# Design review: a nanobody against a streptococcal DUF5067 protein

The target was a DUF5067 domain-containing protein from Streptococcus.

Target sequence: MKKMLLGGVLFISATTLVACSKSSDEETTTTSIEIIKESSSSKEETSHNLSFDESYTFTEADMHVTGYESTGLKMTIQKPVIDENIDLKEGYPEEEYSKFEGKKALVVTTIVENTSSDYIDLGGWTVLDSEGKTLDYTFTNVSTQPVDGLTSGQKATIVDVYLLSDDNPVTVSYENATWK

Starting nanobody, numbered sequentially: QVQLVESGGGLVQAGGSLRLSCAVSGRTDRVNAVGWFRQAPGKEREFVATIEWIDGDTLYADSVKGRFTISRDTAKNMVFLQMNSLKIEDTALYYCAVLPRGLVPPPVNELAYVYWGQGTQVTVSS

A model of the two together, with the target as the first chain:
């Protein structure tokens, strides 16, 4: 069972809409999520932008925005690396080989820790190329076995391989946090 | 968590047919693909077939192509393996397994599959 219930989150609210801001703008709440520039803190940020190798720990405020029960999940996404020594075709029948043509192996290493007292489900990462397209991922000899959640205090290092068609930088997102 | 229960195994003569079923329950919103694997006595577990949950695309091991058909019923959360023209070499314990993450193409490596049933025995006699 998934613990998103409080996730109903909420926001009743209230509501409001958010239009383009004025120079000293303030907006009433809206059902859509937008970044609001205010002179003082009135709500938690709706999204978080990080550099690779920085750690972020999700909060209850994040749960109210996203609906996911990830409070206390600490995540560090390392700078992705193209590894030309990985054989993307290993283990696949030849009829699948064309799906790997023109693709490079992009290795994404994530360190996760559950700092809370509750079990935390892990969802999926979103990796976007420089044009905003979602990368597909696959399982290779360097991939770790999938981890679908963490018990209290548990840490894991997760290695995933994505299929990248160019050499341009990617962004990696999890829930409302993005690393670049 | 996802739970898997296989059924439909049994004893069958060579050349015969069996249909295996895999009932998937629990967190079915996390099911990306379902695969069948098998383990013959004294051998390592091997890939048989996999099906993508949303798109229905399939992949088969060379040893079963043309004889086995994997299918799914997303409304009932069921996966099936129709096995025709059975050979003595198909004798094995058959497992269904769930891939909970969106991989393209679905991997044939069993280590990518997270949830497993207990297996159903298929025995092919001469």
């Amino acid at each position: 069972m998934k613990k998103m219930l409080l996730g109903g989150v909420l926001f009743i609210s209230a509501t409001t809409l958010v239009a383009c801001s004025k120079s000293s703008d303030e907006e009433t709440t809206t059902t859509s999520i937008e970044i609001i520039k205010e002179s003082s803190s009135s709500k938690e940020e709706t999204s978080h932008n990080l550099s690779f190798d920085e750690s972020y720990t999700f909060t209850e405020a994040d749960m109210h925005v996203t609906g996911y029960e990830s409070t206390g999940l600490k995540m560090t996404i390392q700078k992705p690396v193209i590894d030309e020594n990985i054989d993307l075709k290993e283990g696949y029948p030849e009829e699948e080989y064309s799906k790997f043509e023109g693709k490079k192996a992009l290795v994404v290493t994530t360190i996760v820790e559950n700092t809370s007292s509750d079990y935390i489900d892990l969802g999926g990462w979103t990796v976007l190329d420089s044009e905003g397209k979602t990368l597909d991922y696959t399982f290779t000899n360097v991939s770790t076995q999938p981890v679908d959640g963490l018990t209290s205090g548990q840490k894991a290092t997760i290695v995933d391989v994505y299929l990248l068609s160019d050499d341009n930088p990617v962004t990696v997102s999890y829930e409302n946090a993005t690393w670049k | 968590q996802v739970q898997l229960v296989e059924s439909g195994g049994g004893l069958v003569q060579a050349g015969g047919s069996l249909r295996l079923s895999c009932a998937v329950s629990g967190r079915t919103d996390r099911v990306n693909a379902v695969g069948w694997f098998r383990q013959a006595p004294g051998k390592e577990r091997e890939f048989v077939a996999t099906i993508e949950w949303i798109d229905g695309d399939t992949l088969y091991a060379d040893s079963v192509k043309g004889r086995f058909t994997i299918s799914r019923d997303t409304a009932k959360n069921m996966v099936f393996l129709q096995m025709n023209s059975l050979k003595i070499e198909d004798t094995a314990l058959y497992y269904c397994a769930v891939l909970p993450r969106g991989l393209v193409p679905p991997p044939v490596n069993e280590l990518a599959y997270v949830y497993w049933g207990q297996g159903t025995q298929v025995t092919v006699s001469s």

All structures and effects described here were computed, and none was measured by experiment.

## The two ends of CDR3

V114L — predicted call: much better. The binder's Val114, late in CDR3, had rested against the target's Pro146. Leucine kept that contact and also reached Asp148, while the binder's Pro100 came to lie against Pro146. The longer hydrophobic side chain probably filled the space beside this target loop more completely. This design became the baseline.

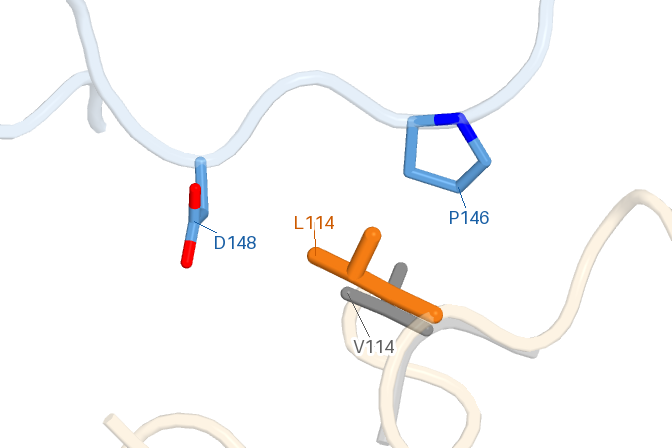
V114L beside the target's Pro146 and Asp148, with the old side chain in gray, the new one in orange and target residues in blue. Dashes in these pictures mark polar contacts in a single prediction; some don't hold up in repeat predictions, and the text doesn't count them.

Where R101K/L114F was made, predicted affinity fell sharply. The binder's Arg101 had lain against the target's Tyr137 and formed a salt bridge with Asp160. The nanobody now docked differently, with Lys101 touching the target's Gly124 and hydrogen-bonding to Thr126, and Phe114 making no lasting contact. Lysine retains the charge but lacks arginine's flat guanidinium group, and phenylalanine is bulkier than leucine. Either change could have been responsible.

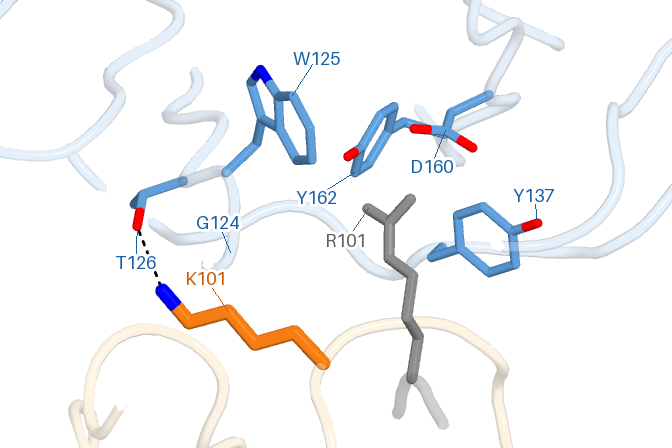
R101K with the target's Gly124, Thr126, Tyr137 and Asp160.

## CDR1 and the body of CDR3

Introduced into the baseline, D29P/L111V produced a large loss in predicted binding. The binder's Asp29, in CDR1, had no steady partner, whereas Leu111 had met the target's Phe139 and Gln145. The variant could not be placed reliably on the target. Proline may have distorted CDR1, or valine may have been too short to reach those partners.

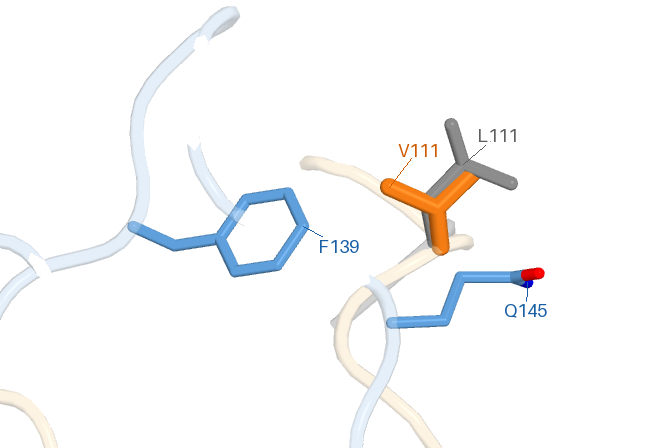
L111V, overlaid on the baseline's pose, with the target's Phe139 and Gln145.

Variant D29S/L114G was modelled as a severely compromised binder, again without a dependable binding mode. Glycine removed the side chain that had touched the target's Pro146 and Asp148. That is a plausible cause given the earlier gain from leucine, although the serine edit was not tested separately.

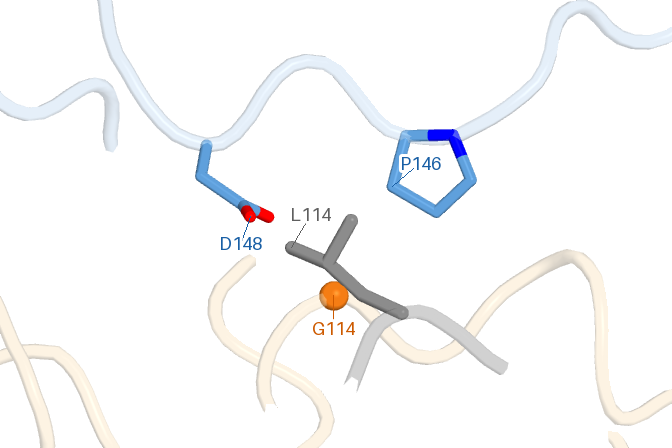
L114G with the target's Pro146 and Asp148.

R101H — predicted call: much worse. Histidine lost arginine's contacts with the target's Tyr137 and Asp160 and leaned on Pro146 instead. The pose shifted, bringing the binder's Arg30 against the target's Asp121 and the binder's Asp62 near the like-charged target residue Glu95. This lone edit suggested that position 101 needs arginine's reach and charge, since histidine is shorter and mostly neutral.

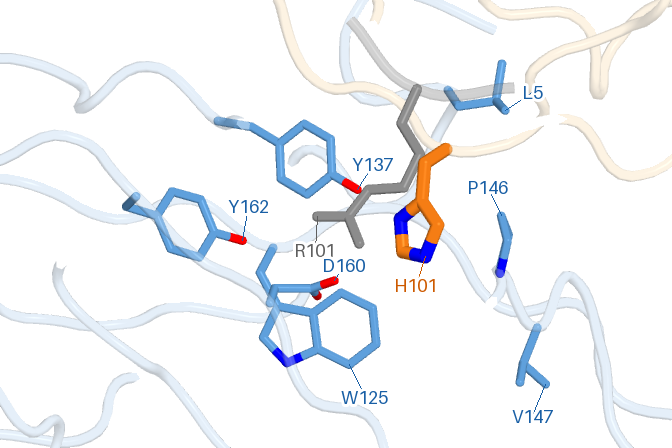
R101H with the target's Tyr137, Pro146 and Asp160.

Where V104Y was made, predicted affinity was essentially preserved. Like valine, the binder's Tyr104 touched the target's Asp136 and shared a backbone-to-backbone hydrogen bond with Tyr137, and it also reached Lys99. The binder's Pro105 gained a backbone hydrogen bond to the target's Tyr92, but Arg30 lost its bond to the backbone of the target's Leu122. The main chain may matter more than the side chain at 104. The baseline kept valine.

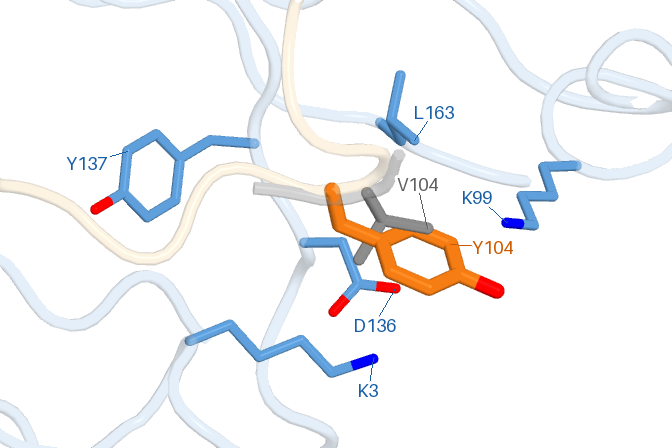
V104Y with the target's Lys99, Asp136 and Tyr137.

Introduced into the baseline, A112G produced a steep drop in computed binding. The methyl group of the binder's Ala112 had sat against the target's Phe139, and with glycine no trustworthy complex emerged. Removing even this small group may have left a gap beside the ring, and glycine's flexibility may have loosened the loop.

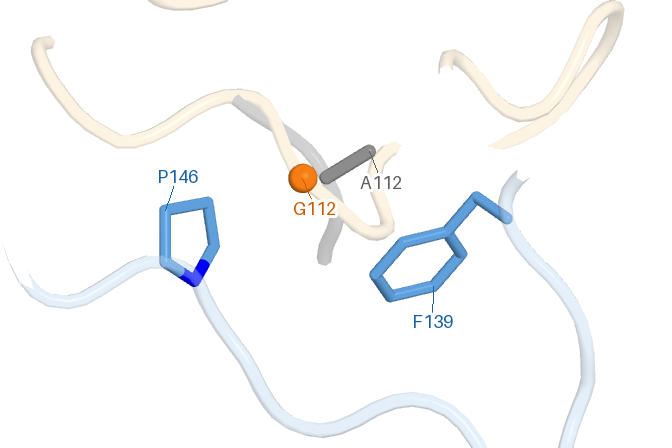
A112G, overlaid on the baseline's pose, with the target's Phe139 and Pro146.

Variant P100F behaved in the models as a far weaker binder. The binder's Pro100 had nestled against the target's Pro146, but the variant had no convincing placement. Phenylalanine both added bulk and released proline's restraint on the backbone, either of which could have upset the base of CDR3.

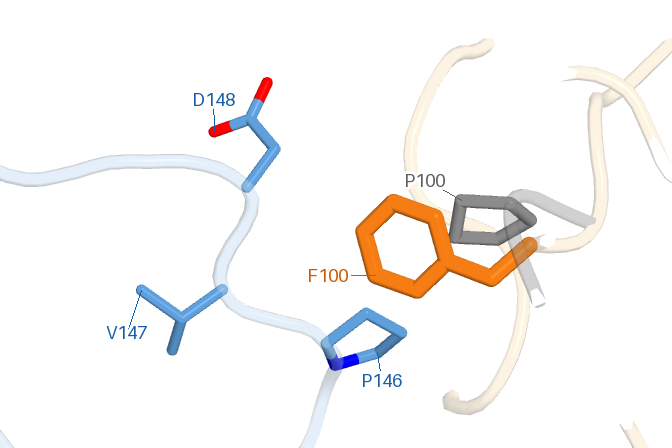
P100F, overlaid on the baseline's pose, with the target's Pro146, Val147 and Asp148.

N109D — predicted call: worse. The binder's residue 109 touched the target's Phe139 before and after, so the contacts did not explain the decline. A negative charge may be less welcome than a neutral amide beside an aromatic ring on this acidic target.

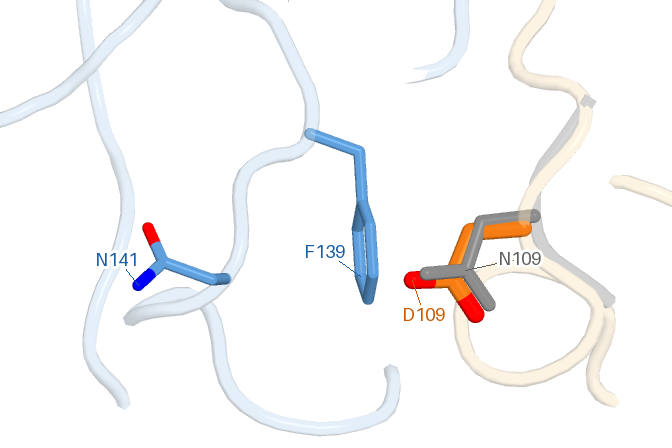
N109D with the target's Phe139 and Asn141.

Where D29N/P106L was made, predicted affinity climbed. The binder's residue 29 still had no steady contact, and Leu106 only grazed the target's Tyr92, as proline had. The binder's Arg30 even lost its hydrogen bond to the backbone of the target's Leu122, and Pro107 lost touch with the target's Phe139. The contacts therefore did not account for the gain. Shedding a negative charge or relaxing CDR3 might have helped, but neither edit could be credited alone. Both entered the baseline.

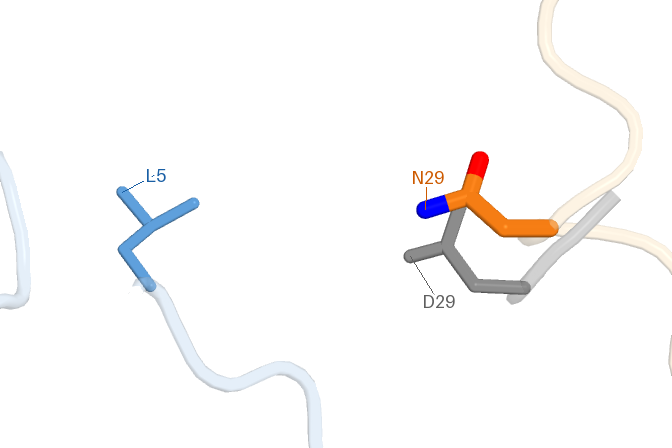
D29N with the target's Leu5.

Introduced into the baseline, G102R produced no net change in predicted binding. Glycine and arginine alike only brushed the target's Tyr137. The position apparently had room for a long side chain but offered it no useful partner, and the edit was not carried forward.

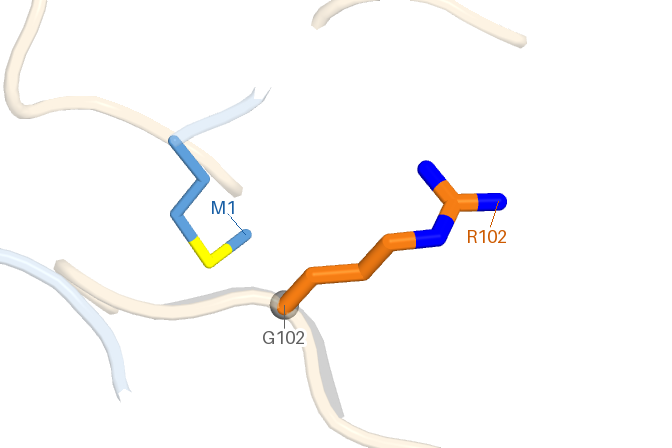
G102R with the target's Met1.

## The CDR1 arginines

Variant R27H/R30W was predicted to be a badly compromised binder. Both binder arginines had formed salt bridges with the target's Asp121, and Arg30 had also engaged Asp148 through a salt bridge and a hydrogen bond to its backbone. His27 found no stable partner, Trp30 lay against the target's Lys3, and the binder's Gln1 lost a hydrogen bond to the target's Tyr119. Removing positive charge from opposite this acidic patch was the likely cause, though each arginine's share remained unknown.

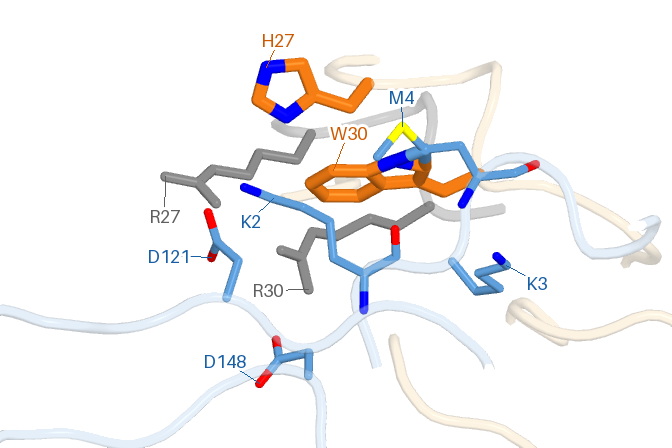
R27H/R30W with the target's Lys3, Asp121 and Asp148.

## The middle of CDR3

P105N — predicted call: worse. Asparagine touched the same target residues as proline: Tyr92, Glu96, Lys99 and Phe100. Elsewhere, the binder's Val104 lost a backbone hydrogen bond to the target's Thr138. Binder Arg30 traded its Asp148 salt bridge for a bond to the Leu122 backbone, and binder Tyr115 gained contact with Asp148. A flexible, polar residue probably suited this partly aromatic pocket less well than a rigid, nonpolar ring.

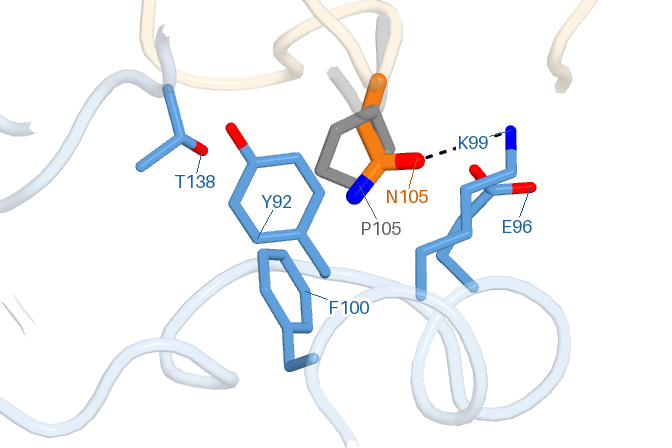
P105N with the target's Tyr92, Glu96, Lys99 and Phe100.

Where L103Y was made, modelled affinity rose. The binder's Leu103 had covered the target's Tyr137, Thr138 and Phe139, and tyrosine extended that coverage to Pro146. Nearby on the binder, Arg101 also reached Pro146, Gly102 gained a backbone hydrogen bond to Tyr137, and Pro107 returned to Phe139. The broad ring appeared to seat CDR3 more snugly, outweighing the loss of the salt bridge from binder Arg30 to target Asp148. This design became the baseline.

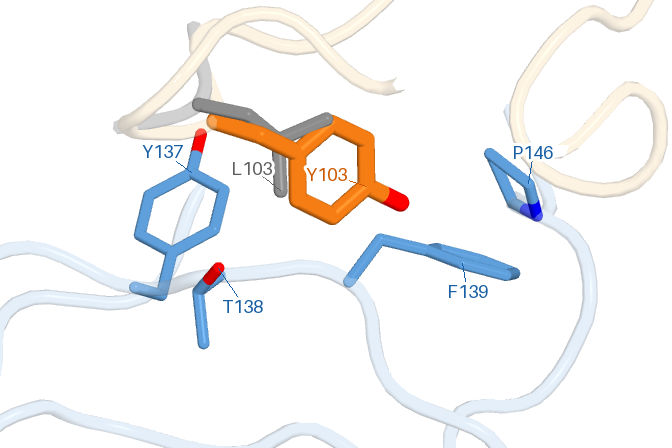
L103Y with the target's Tyr137, Thr138, Phe139 and Pro146.

Introduced into the baseline, P105G produced a loss in predicted binding. Glycine only skimmed the target's Tyr92, Glu96 and Lys99 and no longer reached its Phe100. The binder's Val104 gained contact with the target's Leu163, and Leu106 a backbone hydrogen bond to Glu96. However, the binder's Gly102 lost its bond to Tyr137, Tyr103 left Pro146, and Arg30 lost its bond to the Asp148 backbone. As with asparagine, the result suggested that proline both filled the pocket and held the loop in shape.

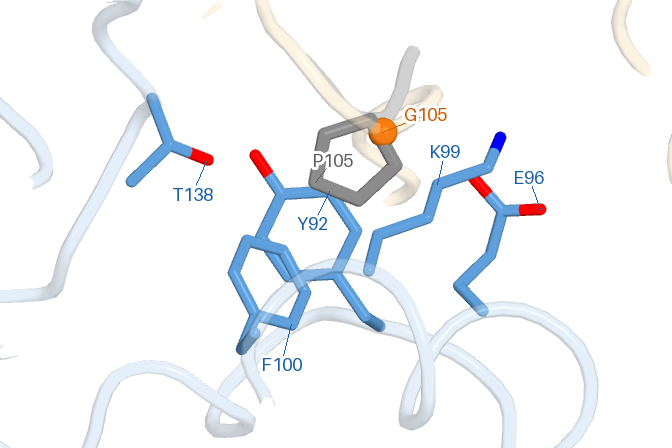
P105G with the target's Tyr92, Glu96, Lys99 and Phe100.

## The whole interface

The best design carried D29N/L103Y/P106L/V114L. It was predicted to bind far better than the starting nanobody, with a confidently modelled interface.

Final sequence: QVQLVESGGGLVQAGGSLRLSCAVSGRTNRVNAVGWFRQAPGKEREFVATIEWIDGDTLYADSVKGRFTISRDTAKNMVFLQMNSLKIEDTALYYCAVLPRGYVPLPVNELAYLYWGQGTQVTVSS

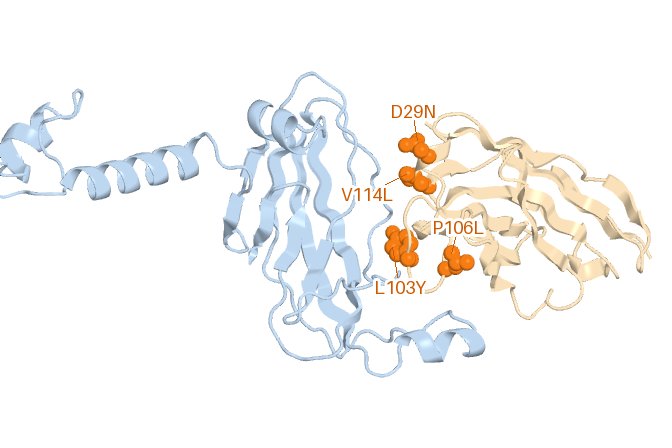
The final complex, with the target in pale blue, the binder in pale orange and the side chains that differ from the start as orange spheres.

The predictions favored a CDR3 fitted closely around the target's Tyr137, Phe139 and Pro146. On the binder, that meant an aromatic residue at 103, leucine at 114, proline at 100, and alanine at 112 with a neutral residue at 109 beside Phe139. They also favored proline at 105, in the pocket bounded by the target's Tyr92 and Phe100. Binder positions 102 and 104 made backbone hydrogen bonds and each accepted a larger side chain without benefit. Asn29 and Leu106 were supported only as a pair.

Around this core, the models favored positive charge facing the target's acids: Arg101 at Asp160, and Arg27 and Arg30 at Asp121. The binder's Lys65 paired with the target's Glu95, Leu59 lay near Pro93, and Tyr115 bonded to Asp148, but these positions and their alternatives went untested. The predictions argued against replacing Arg101 or both CDR1 arginines, placing an acid at 109, putting a bulky ring at 100, or reducing a contacting CDR3 side chain to glycine.